# A nanobody against an NTF2 family protein

The target is a nuclear transport factor 2 family protein from Acetobacteraceae, possibly a single domain of it. Its site spans several strands, neighbouring loops and part of a helix.

Target sequence: MDFAARKQLDPARRLQMLEDAEEIRWMKAYYAQVCDDKFTKDHVARPQEEIDAAVRPMVERVFAEDAVWGGSPNGEPPIQGREAIFQRLRISTWTFAMHYYVNPVIEVDGDRAHARWMLWEPCTAVDTNTAMWMSAVSEDDYIRTPAGWRLKNYVVHYKFLTPFDRPWTHR

Starting nanobody: EVQLVESGGGLVQTGDSLRLSCAASGSTFYINSMAWFRQAPGKQRELVARVILNVFTDYADFAKVRFTISRDTAKQTVYLQMSSLRPEDTAVYYCAVVLGQQVYWGQGTQVTVSS

This is the structural model for those sequences.
Amino acid sequence: MDFAARKQLDPARRLQMLEDAEEIRWMKAYYAQVCDDKFTKDHVARPQEEIDAAVRPMVERVFAEDAVWGGSPNGEPPIQGREAIFQRLRISTWTFAMHYYVNPVIEVDGDRAHARWMLWEPCTAVDTNTAMWMSAVSEDDYIRTPAGWRLKNYVVHYKFLTPFDRPWTHR
Amino acid sequence: EVQLVESGGGLVQTGDSLRLSCAASGSTFYINSMAWFRQAPGKQRELVARVILNVFTDYADFAKVRFTISRDTAKQTVYLQMSSLRPEDTAVYYCAVVLGQQVYWGQGTQVTVSS
Repeated sequence: MDFAARKQLDPARRLQMLEDAEEIRWMKAYYAQVCDDKFTKDHVARPQEEIDAAVRPMVERVFAEDAVWGGSPNGEPPIQGREAIFQRLRISTWTFAMHYYVNPVIEVDGDRAHARWMLWEPCTAVDTNTAMWMSAVSEDDYIRTPAGWRLKNYVVHYKFLTPFDRPWTHR
Repeated sequence: EVQLVESGGGLVQTGDSLRLSCAASGSTFYINSMAWFRQAPGKQRELVARVILNVFTDYADFAKVRFTISRDTAKQTVYLQMSSLRPEDTAVYYCAVVLGQQVYWGQGTQVTVSS
């Protein structure tokens, strides 16, 4: 629905659409914050029990019970279900990472929503301590539940992943 | 725990081709990268090629024309196809796998290129 058409809706519906978009933005930020907080200020992974204590509440708040997480382009099958997603997300695959999800386009249609996010992610490779750059697009589907919005499908499409000193133009 | 089994090394002549393989087994849930390193006598271990997140393929300068890394995700196996081998490629070649915060190393396979 374009912005001109939205102005013709009653105020309560317009407010609900704004609140829906804000909740979806918050959910994505919460996901990113928990993922980034796996590392201390010294860029060392936190103890596993501390990671688990942060990741489990986030997974329960953000993901639907039957959610699909396809954020691994390694040719691994998509991860299905909240517990499997927890088991994946409790693993720290970098020695440092920051997830910058920016420029969202969020479209709410009743009890469903789709959001397209741009991801920029500085990160550090474990094996060589190499500073890396990542750029990707996140395509997310959401569903409204009685307890709030939940992420139903999460898919990442990489644009590049390169060493900082050999950027995307140096192949 | 991850176990790495390397194979394909040996003695060859200048100009020959050789294919190394490294199979990862055990708890291979969510491997971040698979790579080949090499170490010649008296030299530091150096990266030959790697695949990160099955998205980025990285080659050392000496390797990017003559060597090809590939990954079979179903078998969790990484290959190094080496062509136009030279005596300076003589080294022990090591498989490396990143899983979580750990780097797992193979025992190494000798490649010897005679003139």

Numbering runs sequentially along each chain, without an antibody scheme. All structures and binding effects are computed, not measured. Each trial makes swaps in the binder's working design, the best so far.

## The CDR loops near the target's helix and Trp94

Trial 1. How does the Y30R, Q101L variant compare with the starting design in affinity?

Prediction: It outperforms it and becomes the working design. In CDR1, Tyr30 touches the target's Glu76, Arg88 and Thr93; Arg30 keeps Arg88 and hydrogen-bonds to the Gln87 backbone. In CDR3, Gln101 hydrogen-bonds to the target's Ser92 and Trp94 backbone, whereas Leu101 rests against Ser92 and Thr95. Nonpolar contact may repay those lost bonds, but neither swap is tested alone.

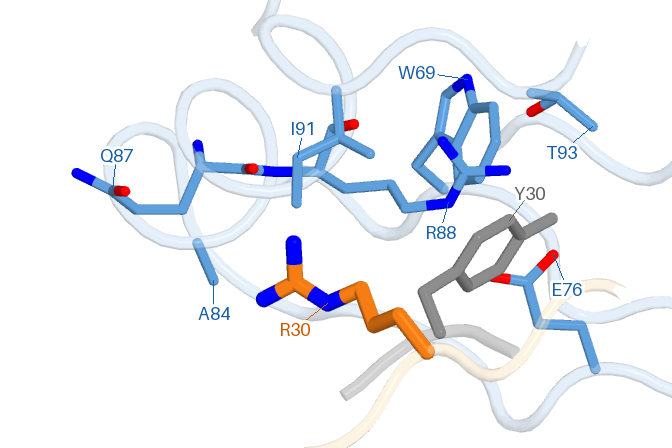
Y30R near the target's Glu76, Gln87 and Arg88, with the old side chain gray, the new orange and target residues blue. Here and below, any dashes link polar atoms that lie close in one sampled model; some don't hold up in repeat predictions, and the text doesn't count them.

Trial 2. Does R30L with V103S favour or disfavour binding?

Prediction: It strongly disfavours binding, and no reliable complex emerges. Leucine cannot make Arg30's hydrogen bond, and serine shrinks the CDR3 surface meeting the target's Val126 and Asp127. Either could matter.

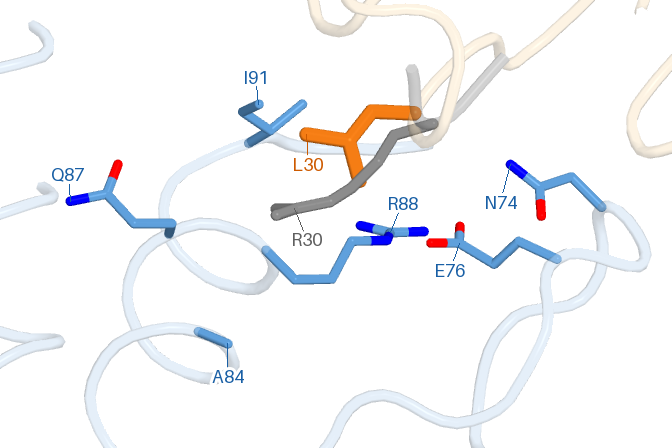
R30L beside the target's Gln87 and Arg88.

Trial 3. Should we expect I52M to boost binding?

Prediction: Yes, a boost is likely, and the swap is kept. Ile52 in CDR2 touches the target's Trp94 and Leu161; Met52 retains both and reaches Met132. Its longer, flexible chain probably fills this hydrophobic patch better.

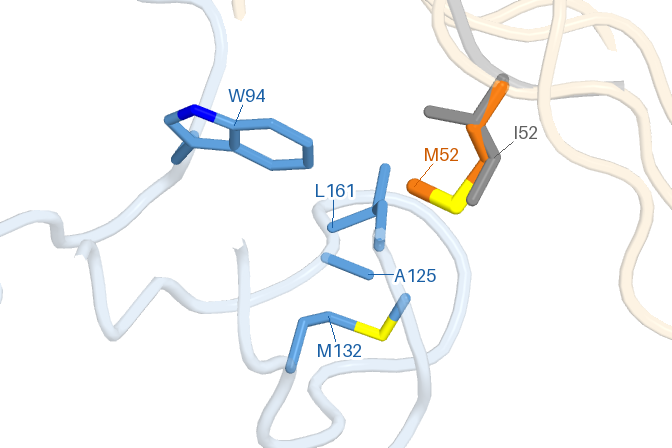
I52M among the target's Trp94, Met132 and Leu161.

Trial 4. How does L101I stack up against the working design?

Prediction: Far behind, with no dependable placement. Leu101 lies against the target's Ser92 and Thr95. Isoleucine is equally large but branches nearer the backbone, so shape is the likely difficulty.

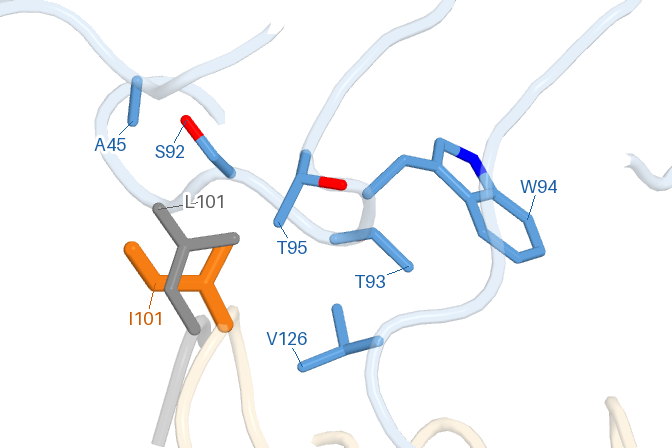
L101I near the target's Ser92 and Thr95.

## CDR2 and the target's Tyr158 to Leu161

Trial 5. How does the F56L, G100R variant compare in affinity?

Prediction: It falls far short, and its position is unresolved. Leucine removes the ring covering the target's Tyr158, Phe160 and Leu161. Gly100 in CDR3 only grazes the target's Ile91 to Thr93 and Val126, where arginine might crowd the loop.

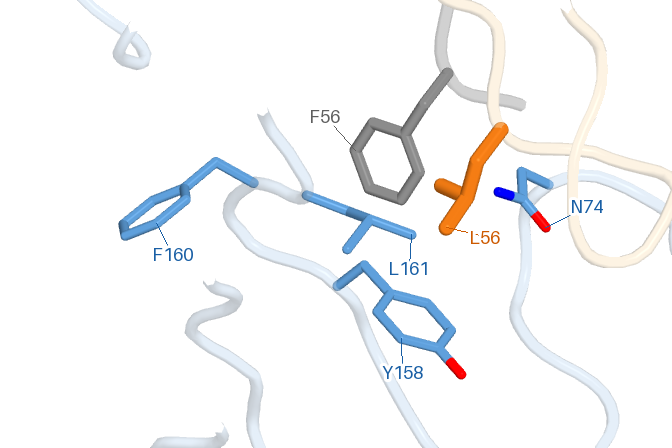
F56L beside the target's Tyr158, Phe160 and Leu161.

Trial 6. Do L53F and F56W together favour binding?

Prediction: They strongly disfavour it, leaving no credible complex. Leu53 meets the target's Trp94, Tyr158 and Leu161, sharing the latter two with Phe56. Enlarging both may overfill this space.

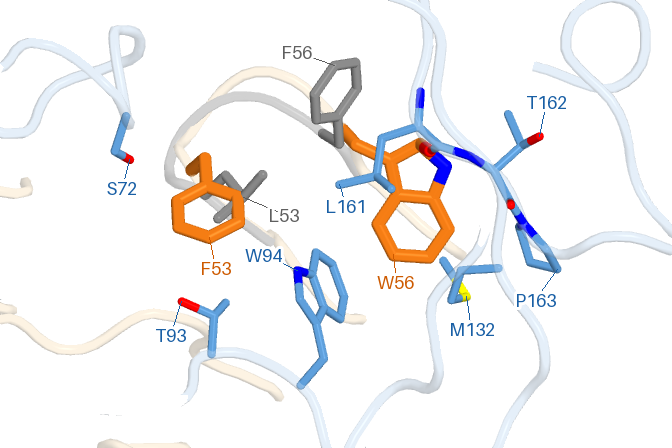
L53F and F56W around the target's Trp94, Met132 and Leu161.

Trial 7. Is a boost likely from F56Y with V103R?

Prediction: No, expect a steep decline. Tyr56 leaves the target's Tyr158 and Phe160 for Met132 and Pro163, and hydrogen-bonds to Arg166. Arg103 bonds to the target's Asp127 backbone but loses Val126. The binder's framework residues Phe37 and Leu47 also lose Thr128. The new bonds apparently cannot offset the lost packing.

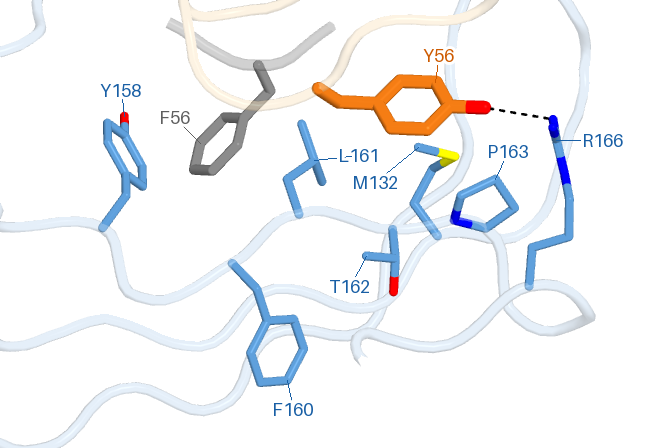
F56Y near the target's Tyr158, Phe160, Pro163 and Arg166.

Trial 8. Where does M52L with L53R stand against the working design?

Prediction: Behind it. Leu52 keeps the target's Leu161 but loses Trp94 and Met132. Arg53 gives up Leu161 and hydrogen-bonds to the target's Thr93 and Tyr158, while approaching its positive Arg88. Poorer filling and charge repulsion could both contribute.

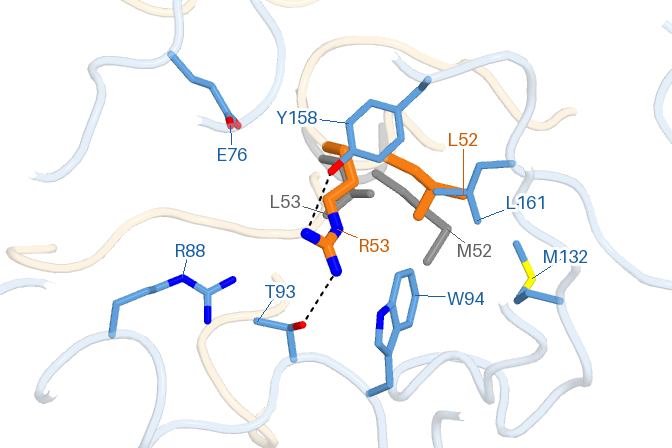
L53R and M52L among the target's Arg88, Trp94, Met132 and Tyr158.

## Around the target's Val126 and Asp127

Trial 9. How does S33D compare with the working design in affinity?

Prediction: It falls far short, with no trustworthy placement. Ser33 in CDR1 sits just within reach of the target's Asp127. Aspartate may be too large here, and would bring like charges together.

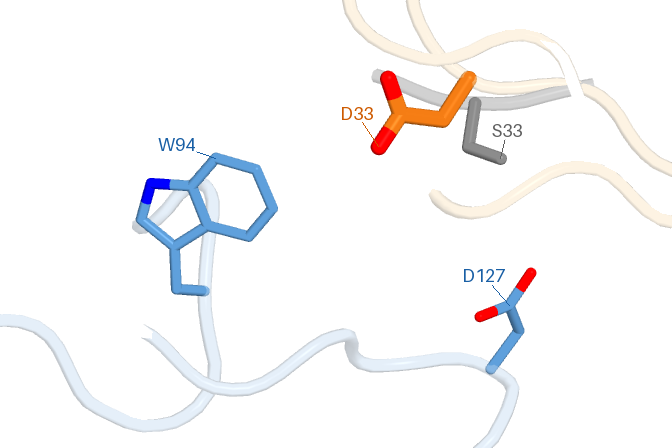
S33D, overlaid on the earlier design's pose, near the target's Trp94 and Asp127.

Trial 10. Does S33L with F56Y help or hinder binding?

Prediction: It greatly hinders binding, and the model cannot settle on a complex. Leucine puts nonpolar bulk beside the target's Asp127, while tyrosine adds a hydroxyl to the ring contacting Tyr158, Phe160 and Leu161. Their effects cannot be separated.

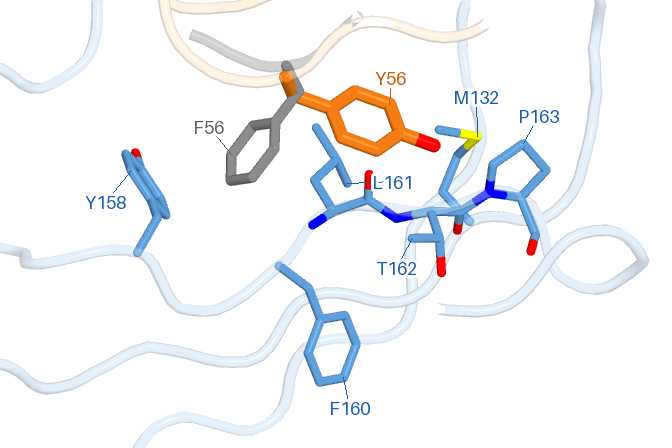
F56Y, overlaid on the earlier design's pose, beside the target's Tyr158, Phe160 and Leu161.

Trial 11. Should F56V with V98D boost binding?

Prediction: No, expect a large drop, with placement uncertain. Valine probably cannot span Phe56's patch, and CDR3's Val98, which touches the target's Val126 and Asp127, becomes a potentially repulsive acid.

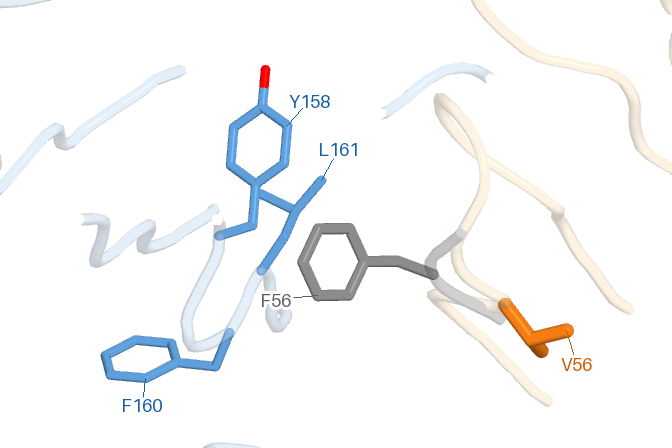
F56V, overlaid on the earlier design's pose, facing the target's Tyr158, Phe160 and Leu161.

Trial 12. How does F56V with V103Y stack up?

Prediction: Far behind, without a convincing complex. Phe56's ring is again missing, and tyrosine may be too bulky where Val103 meets the target's Val126 and Asp127.

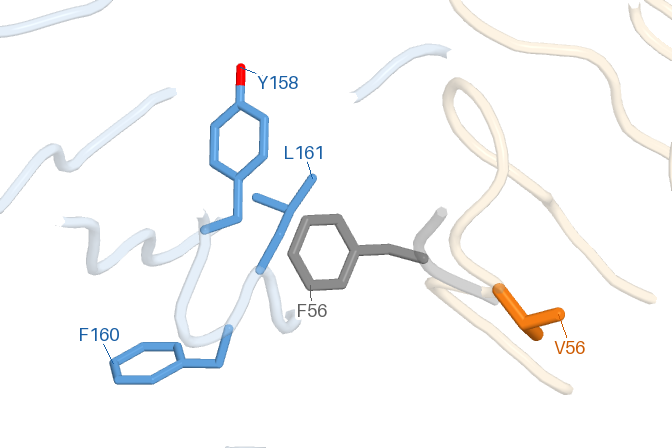
F56V, superposed on the earlier design's pose, near the target's Tyr158, Phe160 and Leu161.

Trial 13. How does V98Y compare in affinity?

Prediction: It falls far short and cannot be placed reliably. Val98's spot against the target's Val126 and Asp127 may lack room for a ring.

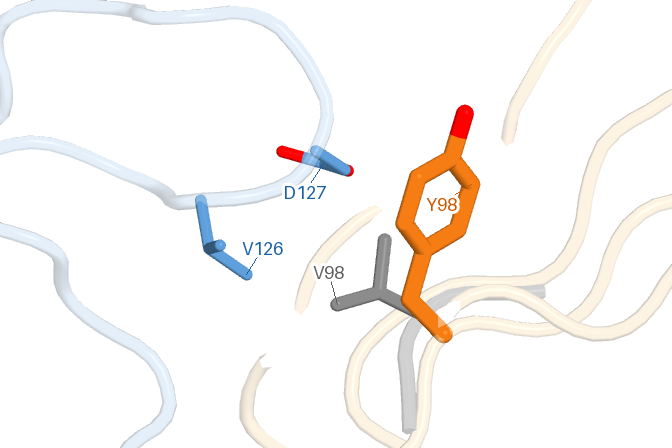
V98Y beside the target's Val126 and Asp127.

## Contacts with the target's arginines

Trial 14. Does R30Y with V103L favour or disfavour binding?

Prediction: It favours binding and becomes the working design. Arg30 sits near the target's like-charged Arg88; Tyr30 contacts Arg88 without that repulsion and regains Glu76. Leu103 keeps the target's Asp127 but loses Val126. The binder's Ser33 gains a hydrogen bond to Asp127, though it also does so in trials 7 and 8. Neither swap can be credited alone.

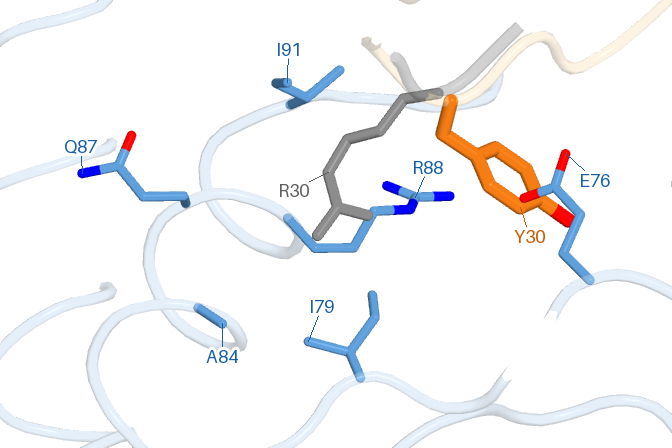
R30Y near the target's Glu76 and Arg88.

Trial 15. Should we expect V55E with D58E to boost binding?

Prediction: No, expect a sharp decline, with no secure placement. In CDR2, Val55 touches the target's Asn74, while Asp58 meets Pro163 and forms a salt bridge with Arg166. Glutamate adds charge at 55 and length at 58, perhaps disturbing either fit.

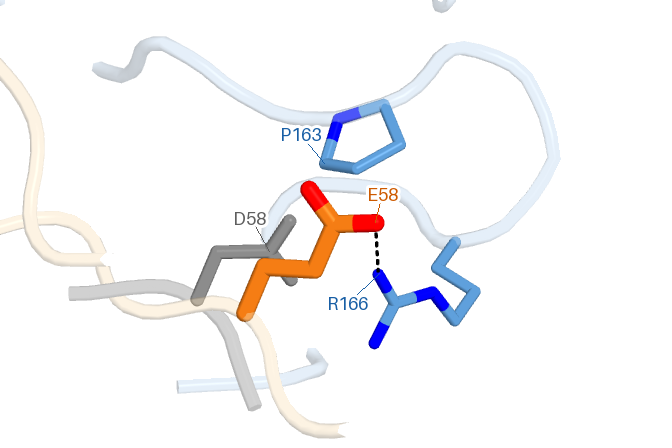
D58E beside the target's Pro163 and Arg166.

## The whole interface

The best design comes from trial 14 and carries I52M, Q101L and V103L, with Tyr30 restored. It is predicted to bind far better than the start, and confidence in its modelled interface is moderate.

Final sequence: EVQLVESGGGLVQTGDSLRLSCAASGSTFYINSMAWFRQAPGKQRELVARVMLNVFTDYADFAKVRFTISRDTAKQTVYLQMSSLRPEDTAVYYCAVVLGLQLYWGQGTQVTVSS

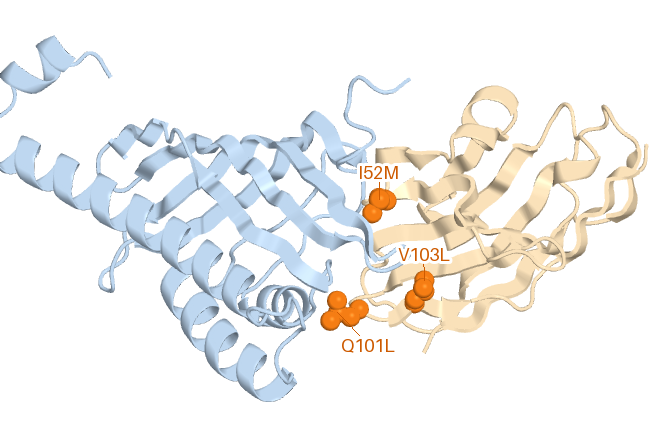
The final complex, with the target pale blue, the binder pale orange and side chains that differ from the start as orange spheres.

## What this target wants

The predictions favour well-fitted hydrophobic side chains in CDR2: Met52 and Leu53 on the target's Trp94 and Leu161, and Phe56 across Tyr158, Phe160 and Leu161. Every variant replacing Phe56 is predicted to bind far worse, though each includes another swap.

In CDR3, they favour Val98 and Leu103 near the target's Asp127, and Leu101 against Ser92 and Thr95. Around these, the binder keeps Tyr30 beside the target's Arg88, a small polar Ser33 at Asp127, and salt bridges from Arg50 to Asp127 and Asp58 to Arg166.

The clearest things to avoid, each tested alone, are aspartate at binder position 33, tyrosine at 98 and isoleucine at 101.